Substitutions in a minibinder against a Microbacteriaceae heme-degrading domain-containing protein

Target sequence, possibly a single domain of the protein: MSDPVPGSGIPLSARIRQEEDELDFGSFGYDTAWRIGTWLTERARADSLPVAISIVFGLQRVFHAAMPGTSADNDRWLARKQRVVATYGASSYRVGAEFRERGEDFATHSGYDPAEYAAHGGAVPIRVGGAIVGSVAVSGLAQDADHDLVVEALRAALAAQHAR

Starting binder, 63 residues: MKSKNYMKLQMDAYEGGKKVGKAVVEADLNSIYVEAKNFPKKMVSEMVVFMQKLVEEQKKLEQ

Predicted structure:
């Protein structure tokens, strides 16, 4: 058992919320979605990550890629995670963490069909001026790794937007 | 100056008579673009969805 890190006493959901608050775009459109999606695809190819990737903008899926090692089950996971984002206005990792921190299981306590909703890390809102206009999702790794990969892609896209 | 079927939705937020925020959704038949600052989040999300539906309807009229 490792020693606690000073200042690490806040709940996981609160740390994820702080992270999400920083992931706020000045603007968004198809070009931004393409940059995020291709960044993720290029990383997944370079590191041989068996992931599937989905980006939704409003009502439209604007990007999808599936790497070797995935299946249609990964696509179902992408959709289930992104439904949680759309419903709760928070990343699927944060929502799952919030339920667990209350001692609750999302699948049985949320009232949502677990075949259609999964509060499992890997889907993160796309925010413009604080408003959610879509989400980015990855499926295929452990839930914290799926989540962190999406956050990394969003940070890269934000850095590129600010450099312009 | 017939460049395209351009559409723009802009809503401004005011407090005490001063503009404090805005939301803009611009579209043509090829692209949709959103920007927002200091504006109610749910309204921005709804503006994107509305614009997507409007573009969809415009495409039907041209087919």
């Amino acid at each position: 058992m490792s020693d606690p890190v000073p200042g690490s006493g806040i709940p996981l959901s609160a740390r994820i919320r702080q992270e999400e608050d920083e992931l706020d775009f000045g603007s968004f459109g198809y070009d931004t979605a393409w940059r995020i999606g291709t960044w993720l695809t290029e990383r997944a190819r370079a590191d041989s990550l068996p992931v599937a990737i989905s980006i939704v903008f409003g009502l439209q899926r604007v990007f999808h890629a599936a790497m070797p090692g995935t299946s249609a089950d990964n696509d179902r996971w992408l959709a289930r995670k992104q439904r949680v984002v759309a419903t709760y206005g928070a990343s699927s990792y944060r929502v799952g963490a919030e339920f667990r921190e209350r001692g609750e299981d999302f699948a049985t306590h949320s009232g949502y069909d677990p075949a259609e909703y999964a509060a499992h890390g890997g889907a993160v809102p796309i925010r413009v001026g604080g408003a959610i206009v879509g989400s980015v999702a990855v499926s295929g790794l452990a839930q914290d790794a799926d989540h962190d990969l999406v956050v990394e892609a969003l940070r890269a896209a934000l850095a590129a937007q600010h450099a312009r | 100056m017939k460049s395209k079927n351009y559409m723009k939705l802009q809503m401004d937020a005011y407090e005490g008579g001063k503009k404090v925020g805005k939301a803009v959704v611009e579209a043509d038949l090829n692209s949709i673009y959103v920007e927002a600052k200091n504006f109610p989040k749910k309204m921005v999300s709804e503006m994107v969805v509305f614009m997507q539906k409007l573009v969809e309807e415009q495409k039907k009229l041209e087919q």

The target site combines an exposed strand at S27 and F28, a hydrophobic surface including Y30, F57, V128 and V133, and loops around L59 and G130. The binder's third strand pairs with target F28 through V34, while its helix, from K41 to K53, runs from target G130 to L59. Structures and binding outcomes alike are predictions from a modeled interface, not measurements. Each candidate is compared with its parent sequence, the best design so far.

The first candidate carries N30E, V34A and K41L, and their predicted effect on binding is strongly negative. In the parent sequence, V34 rests against target F28, F57, V128 and V133, and K41 against target G130 and A131. The candidate has no reliable binding pose. Alanine probably underfills the hydrophobic surface, although the other substitutions may contribute.

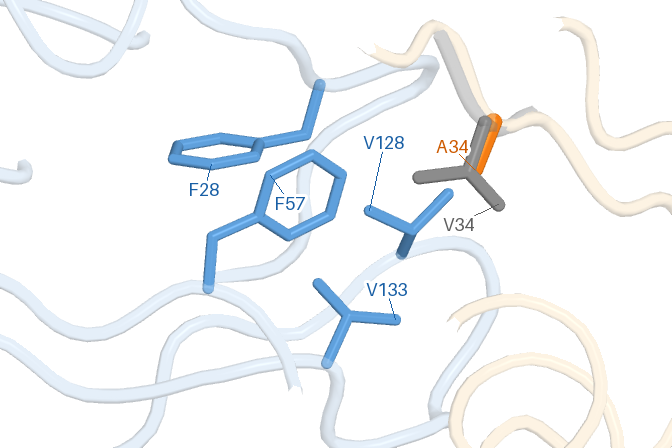
Binder V34A is overlaid on the parent pose, with the old side chain gray, the new one orange, and target F28, F57, V128 and V133 blue. These views use one predicted model apiece and draw its polar contacts as dashes; the discussion ignores those that don't recur across predictions.

K41H with V49E is expected to raise affinity for the target. Histidine keeps the lysine's packing on target G130 and A131 and adds hydrogen bonds to the backbone of G129 and G130, plausibly because glycines leave their backbone accessible. Binder E49 lies against target L59, as valine did. The new bonds may explain the gain, but neither change is tested alone. Both are carried forward.

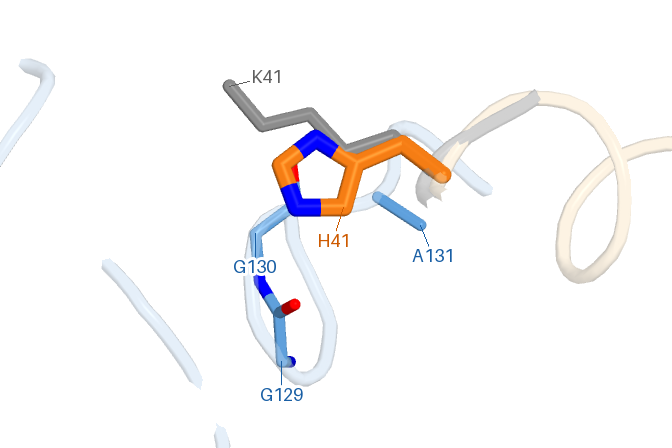
Binder K41H is shown with target G129, G130 and A131.

In silico, the affinity of the N30D, V48I and Q52M candidate declines relative to the parent sequence. The binder adopts a different pose, with its loop residue D30 bonding to the backbone of target Y30 and D31. Binder position 48 moves from target F57 and V133 to V128, G129 and A131, and M52 takes its place. Methionine cannot reproduce the glutamine's hydrogen bonds to the backbone of target F57 and L59, which may help position the helix.

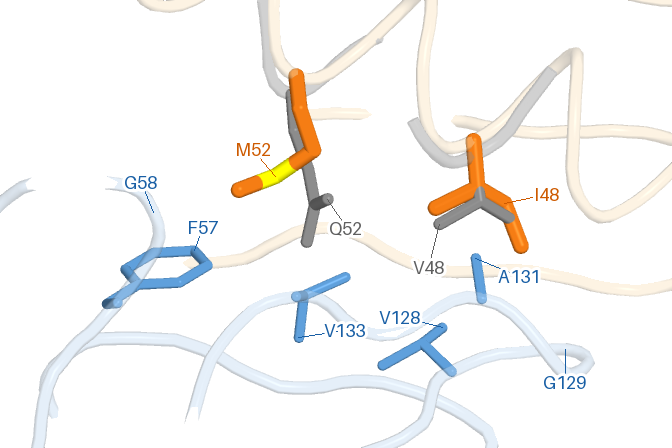
Binder Q52M and V48I are shown with target F57, G58, V128, G129, A131 and V133, with the old binder overlaid on the new pose.

The computed effect of S31D, I32M and Y33T on binding is positive. On the binder strand, D31 packs against target Y30 and bonds to its backbone, where serine only grazed it. Flexible M32 reaches both target Y30 and F57, whereas the parent's isoleucine touches only F57. These gains appear to outweigh the loss of binder Y33's hydrogen bond and packing with target S27. All three substitutions enter the parent sequence.

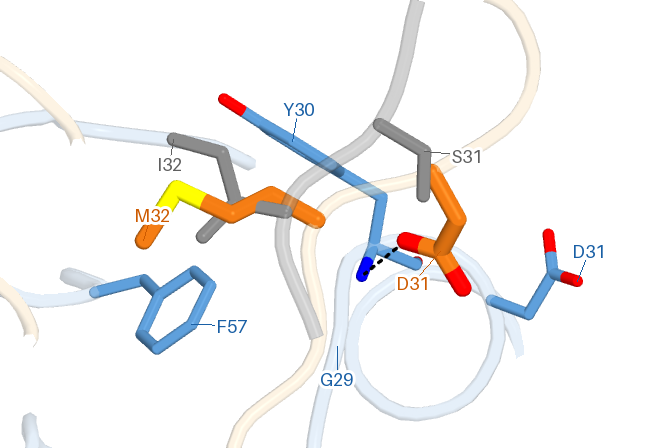
Binder I32M and S31D are shown with target G29, Y30, D31 and F57.

M32R, V34I and K53Y are expected to lower affinity sharply. The parent's M32 and V34 cover the target's aromatic residues, and K53 leans on target L59, but the candidate cannot be placed with confidence. A charge beside target Y30 and F57, or extra bulk at binder position 34, could be responsible.

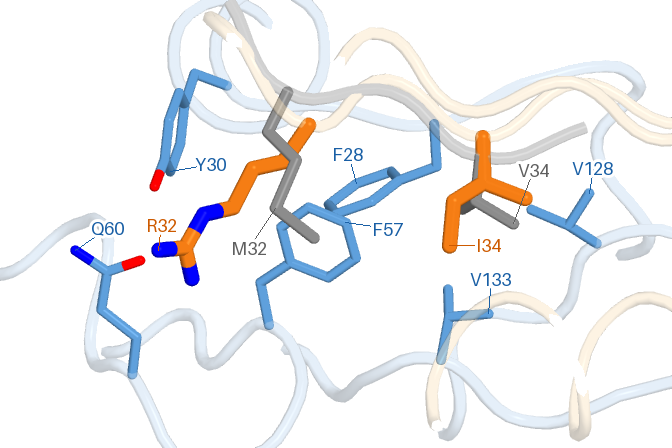
Binder V34I and M32R are shown with target F28, Y30, F57, Q60, V128 and V133.

With M32L and V34A, modeled affinity falls far below that of the parent sequence. No dependable pose emerges. Both strand positions remain nonpolar, which suggests that size and shape matter: alanine may not reach target F57 and V133 as valine does, and leucine may fit differently between Y30 and F57.

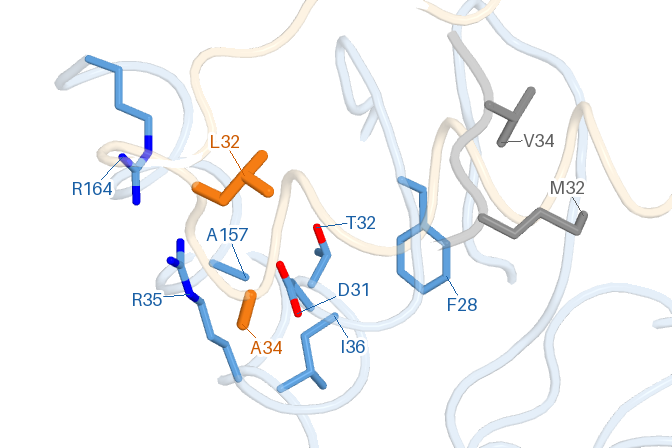
Binder V34A and M32L are overlaid on the parent pose, with target F28, D31, T32, R35, I36, A157 and R164 drawn.

The predicted effect of D31H, E35D and A36R is strongly negative. In the parent sequence, these strand positions meet target Y30, S27 and V128, respectively. The candidate's placement is uncertain, so its contacts cannot be read. A long, charged arginine is plausibly hard to accommodate where alanine sits against target V128.

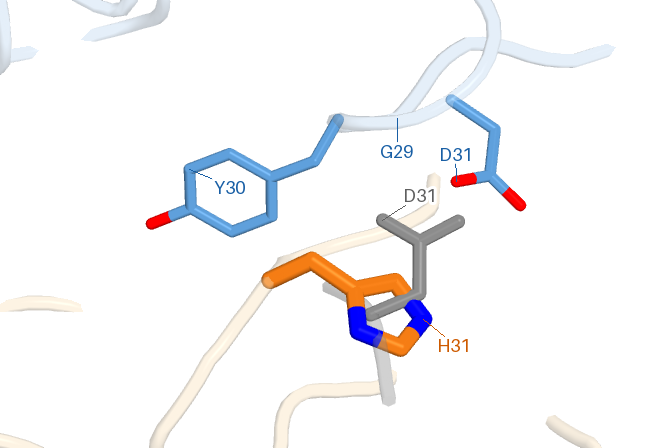
Binder D31H is overlaid on the parent pose beside target G29, Y30 and D31.

M32I, T33Y and H41K, each restoring a starting residue, are expected to lower affinity. Isoleucine here still contacts target Y30 and F57, and tyrosine regains its hydrogen bond to target S27. Lysine keeps the packing on target G130 and A131 but loses the histidine's bonds to the G129 and G130 backbone, the most visible explanation for the decline.

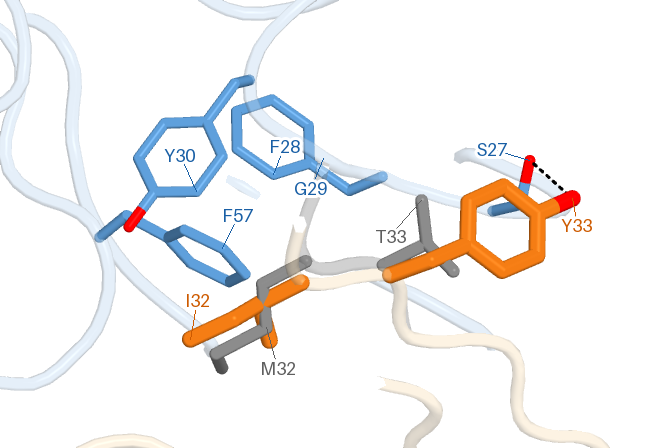
Binder M32I and T33Y are shown with target S27, F28, G29, Y30 and F57.

In silico, affinity drops steeply with A36E, S45A and E49P. The model settles on no credible complex, and each change offers a possible cause. Glutamate brings charge toward target V128, alanine removes the hydroxyl that bonds to the backbone of target I132, and proline may distort the binder helix where it meets target L59.

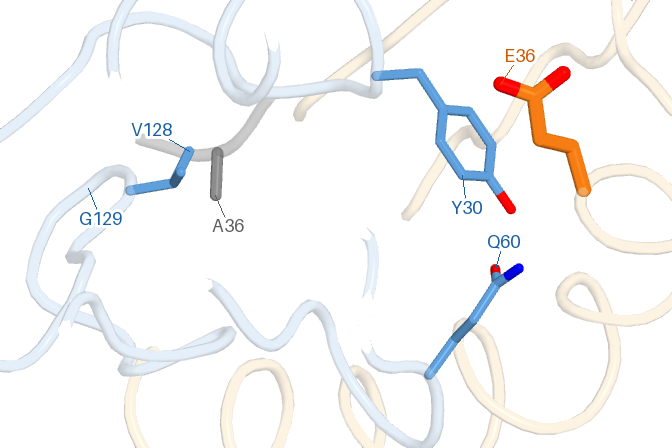
Binder A36E is overlaid on the parent pose, with target Y30, Q60, V128 and G129 drawn.

The modeled effect of M32V, E35D and Q52H is strongly negative. Without a trustworthy pose, the cause can only be inferred. Valine and aspartate shorten the side chains facing target Y30, F57 and S27, while a rigid histidine ring may miss the backbone of target F57 and L59 that glutamine reaches.

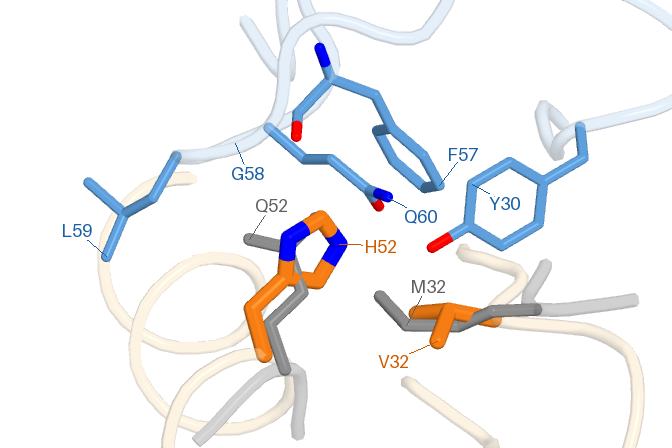
Binder Q52H and M32V are shown with target Y30, F57, G58, L59 and Q60.

A23V, E35S and L61A are expected to raise affinity for the target. Serine lies against target S27, as glutamate did. Binder positions 23, on the second strand, and 61, on the helix, make no persistent target contact before or after, and binder D31 loses its hydrogen bond and packing with target Y30. The contacts do not explain the improvement. This candidate becomes the parent sequence.

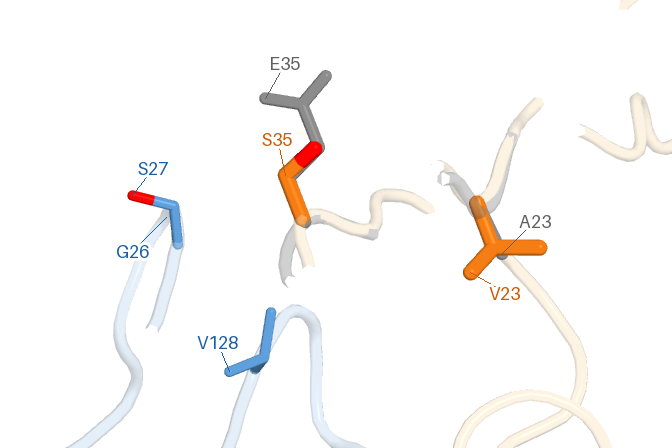
Binder E35S and A23V are shown with target G26, S27 and V128.

The computed affinity of the V34L, A36M and H41S candidate declines greatly. Leucine preserves the backbone pairing with target F28 but no longer packs against F28 or F57. Binder M36 gains a backbone bond to target G26 and reaches beyond V128 to G129 and A131. On the helix, S41 loses the bond to target G130 and only brushes A131, while S45 loses its bond to target I132. The larger strand residues may displace the helix.

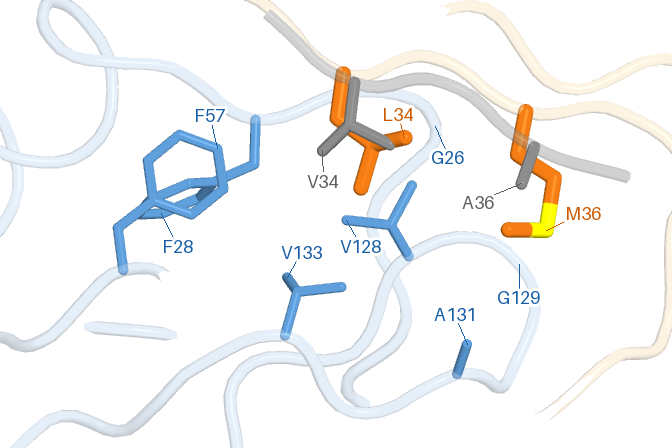
Binder V34L and A36M are shown with target G26, F28, F57, V128, G129, A131 and V133.

The predicted effect of S35Q, V44M and Q52L is strongly negative. No well-defined binding mode remains. Leucine lacks the amide through which binder Q52 holds the backbone of target F57 and L59, and the longer side chains at binder positions 35 and 44 may crowd target S27 and A131.

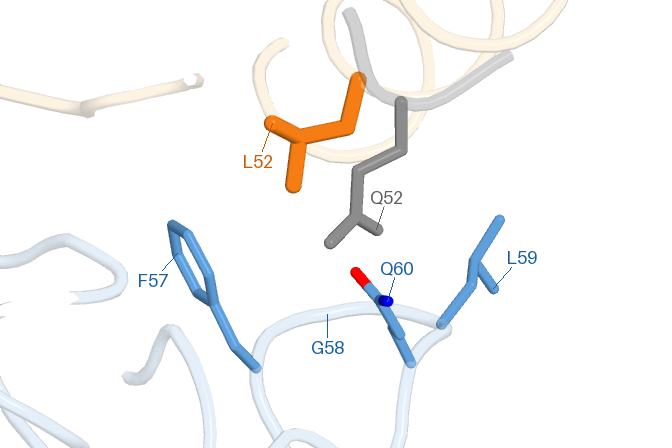
Binder Q52L is overlaid on the parent pose beside target F57, G58, L59 and Q60.

D31S, S35L and A36V are expected to lower affinity substantially. Binder position 31 only skims target Y30 with either residue. Leucine exchanges the serine's packing on target S27 for glancing contacts, and valine touches target G129 as well as V128. These changes are modest for so large a decline, although space at binder position 36 may be tight.

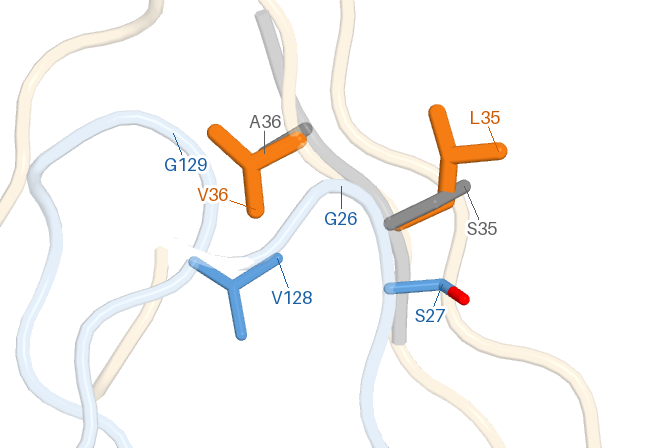
Binder A36V and S35L are shown with target G26, S27, V128 and G129.

In silico, N30D, H41P and Q52N reduce affinity relative to the parent sequence. Binder position 30 remains marginal to the interface. Proline still rests on target G130 and A131 but cannot donate a hydrogen bond to G130. Asparagine packs against target G58 and L59 and keeps the L59 backbone bond, yet loses the one to F57, probably because it is shorter than glutamine.

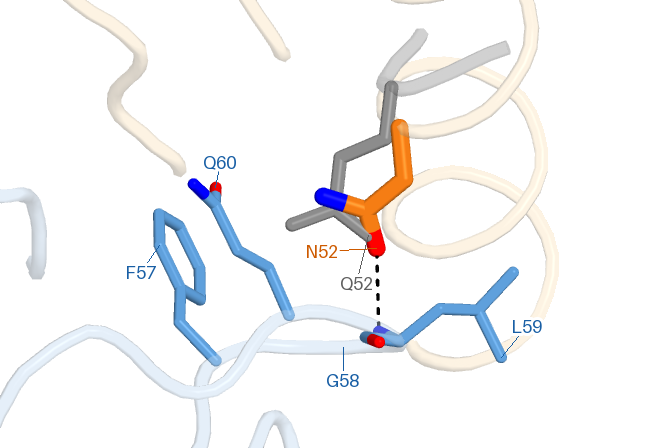
Binder Q52N is shown with target F57, G58, L59 and Q60.

The computed effect of V34H and S45Y is strongly negative. The binder finds no convincing position on the target. Histidine introduces a polar ring where valine meets target F28, F57 and V133, and tyrosine is probably too large to replace the serine that bonds to the backbone of target I132.

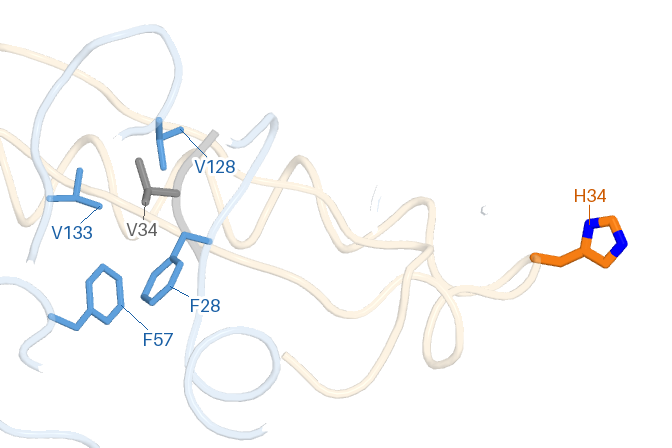
Binder V34H is overlaid on the parent pose beside target F28, F57, V128 and V133.

A36V with H41M is expected to lower affinity sharply. Valine again extends to target G129, while methionine keeps the packing on target G130 and A131 without the hydrogen bond. Binder S45 also loses its bond to target I132. Because the candidates with lysine or proline at position 41 decline less, added bulk at position 36 is a likely contributor.

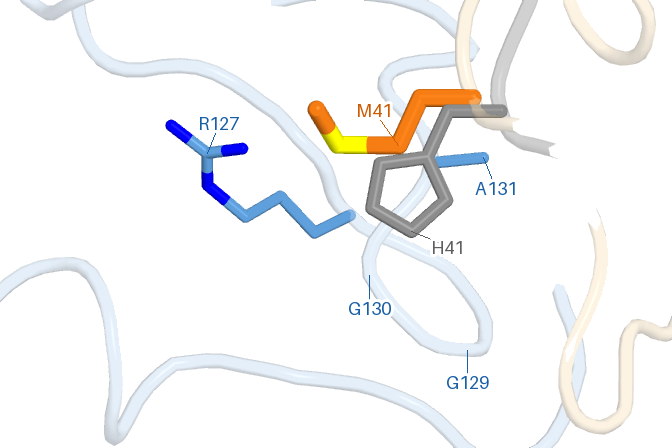
Binder H41M is shown with target R127, G129, G130 and A131.

The best design overall carries A23V, S31D, I32M, Y33T, E35S, K41H, V49E and L61A. It is predicted to bind far better than the starting binder, and its interface is modeled with confidence.

Final binder: MKSKNYMKLQMDAYEGGKKVGKVVVEADLNDMTVSAKNFPHKMVSEMVEFMQKLVEEQKKAEQ

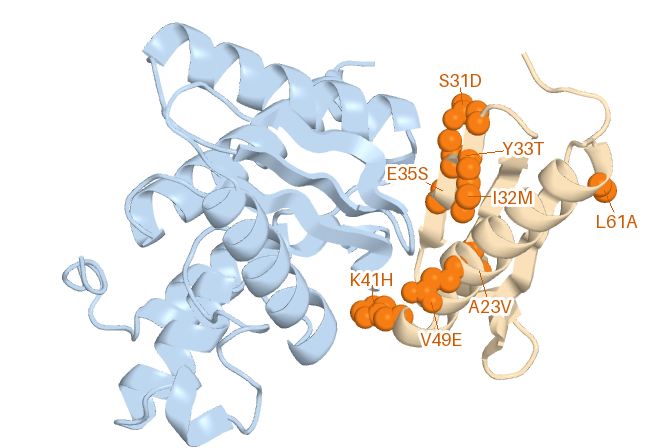
The final complex is shown with the target pale blue, the binder pale orange, and side chains that differ from the start as orange spheres.

The predictions favor a binder strand that pairs with target F28 and presents closely fitted nonpolar side chains, although no substitution is tested alone and each preference is an inference. Valine at binder position 34 covers target F28, F57 and V133, and every candidate with a smaller, larger or polar replacement fares far worse. Position 36 favors a small alanine against target V128. Position 32 favors methionine against target F57, with isoleucine also keeping that contact, and serine suffices at position 35 opposite target S27.

Along the helix, the predictions favor polar side chains that reach exposed target backbone: binder H41 to target G130, S45 to I132, and Q52 to F57 and L59. Between them, binder V44 supplies compact hydrophobic packing on target A131, and V48 on F57 and V133, while binder E49 and K53 rest against target L59. The models argue against replacing V34, adding bulk or charge at position 36, placing arginine at position 32 or proline in the middle of the helix, and removing or resizing the hydrogen-bonding side chains at positions 41, 45 and 52.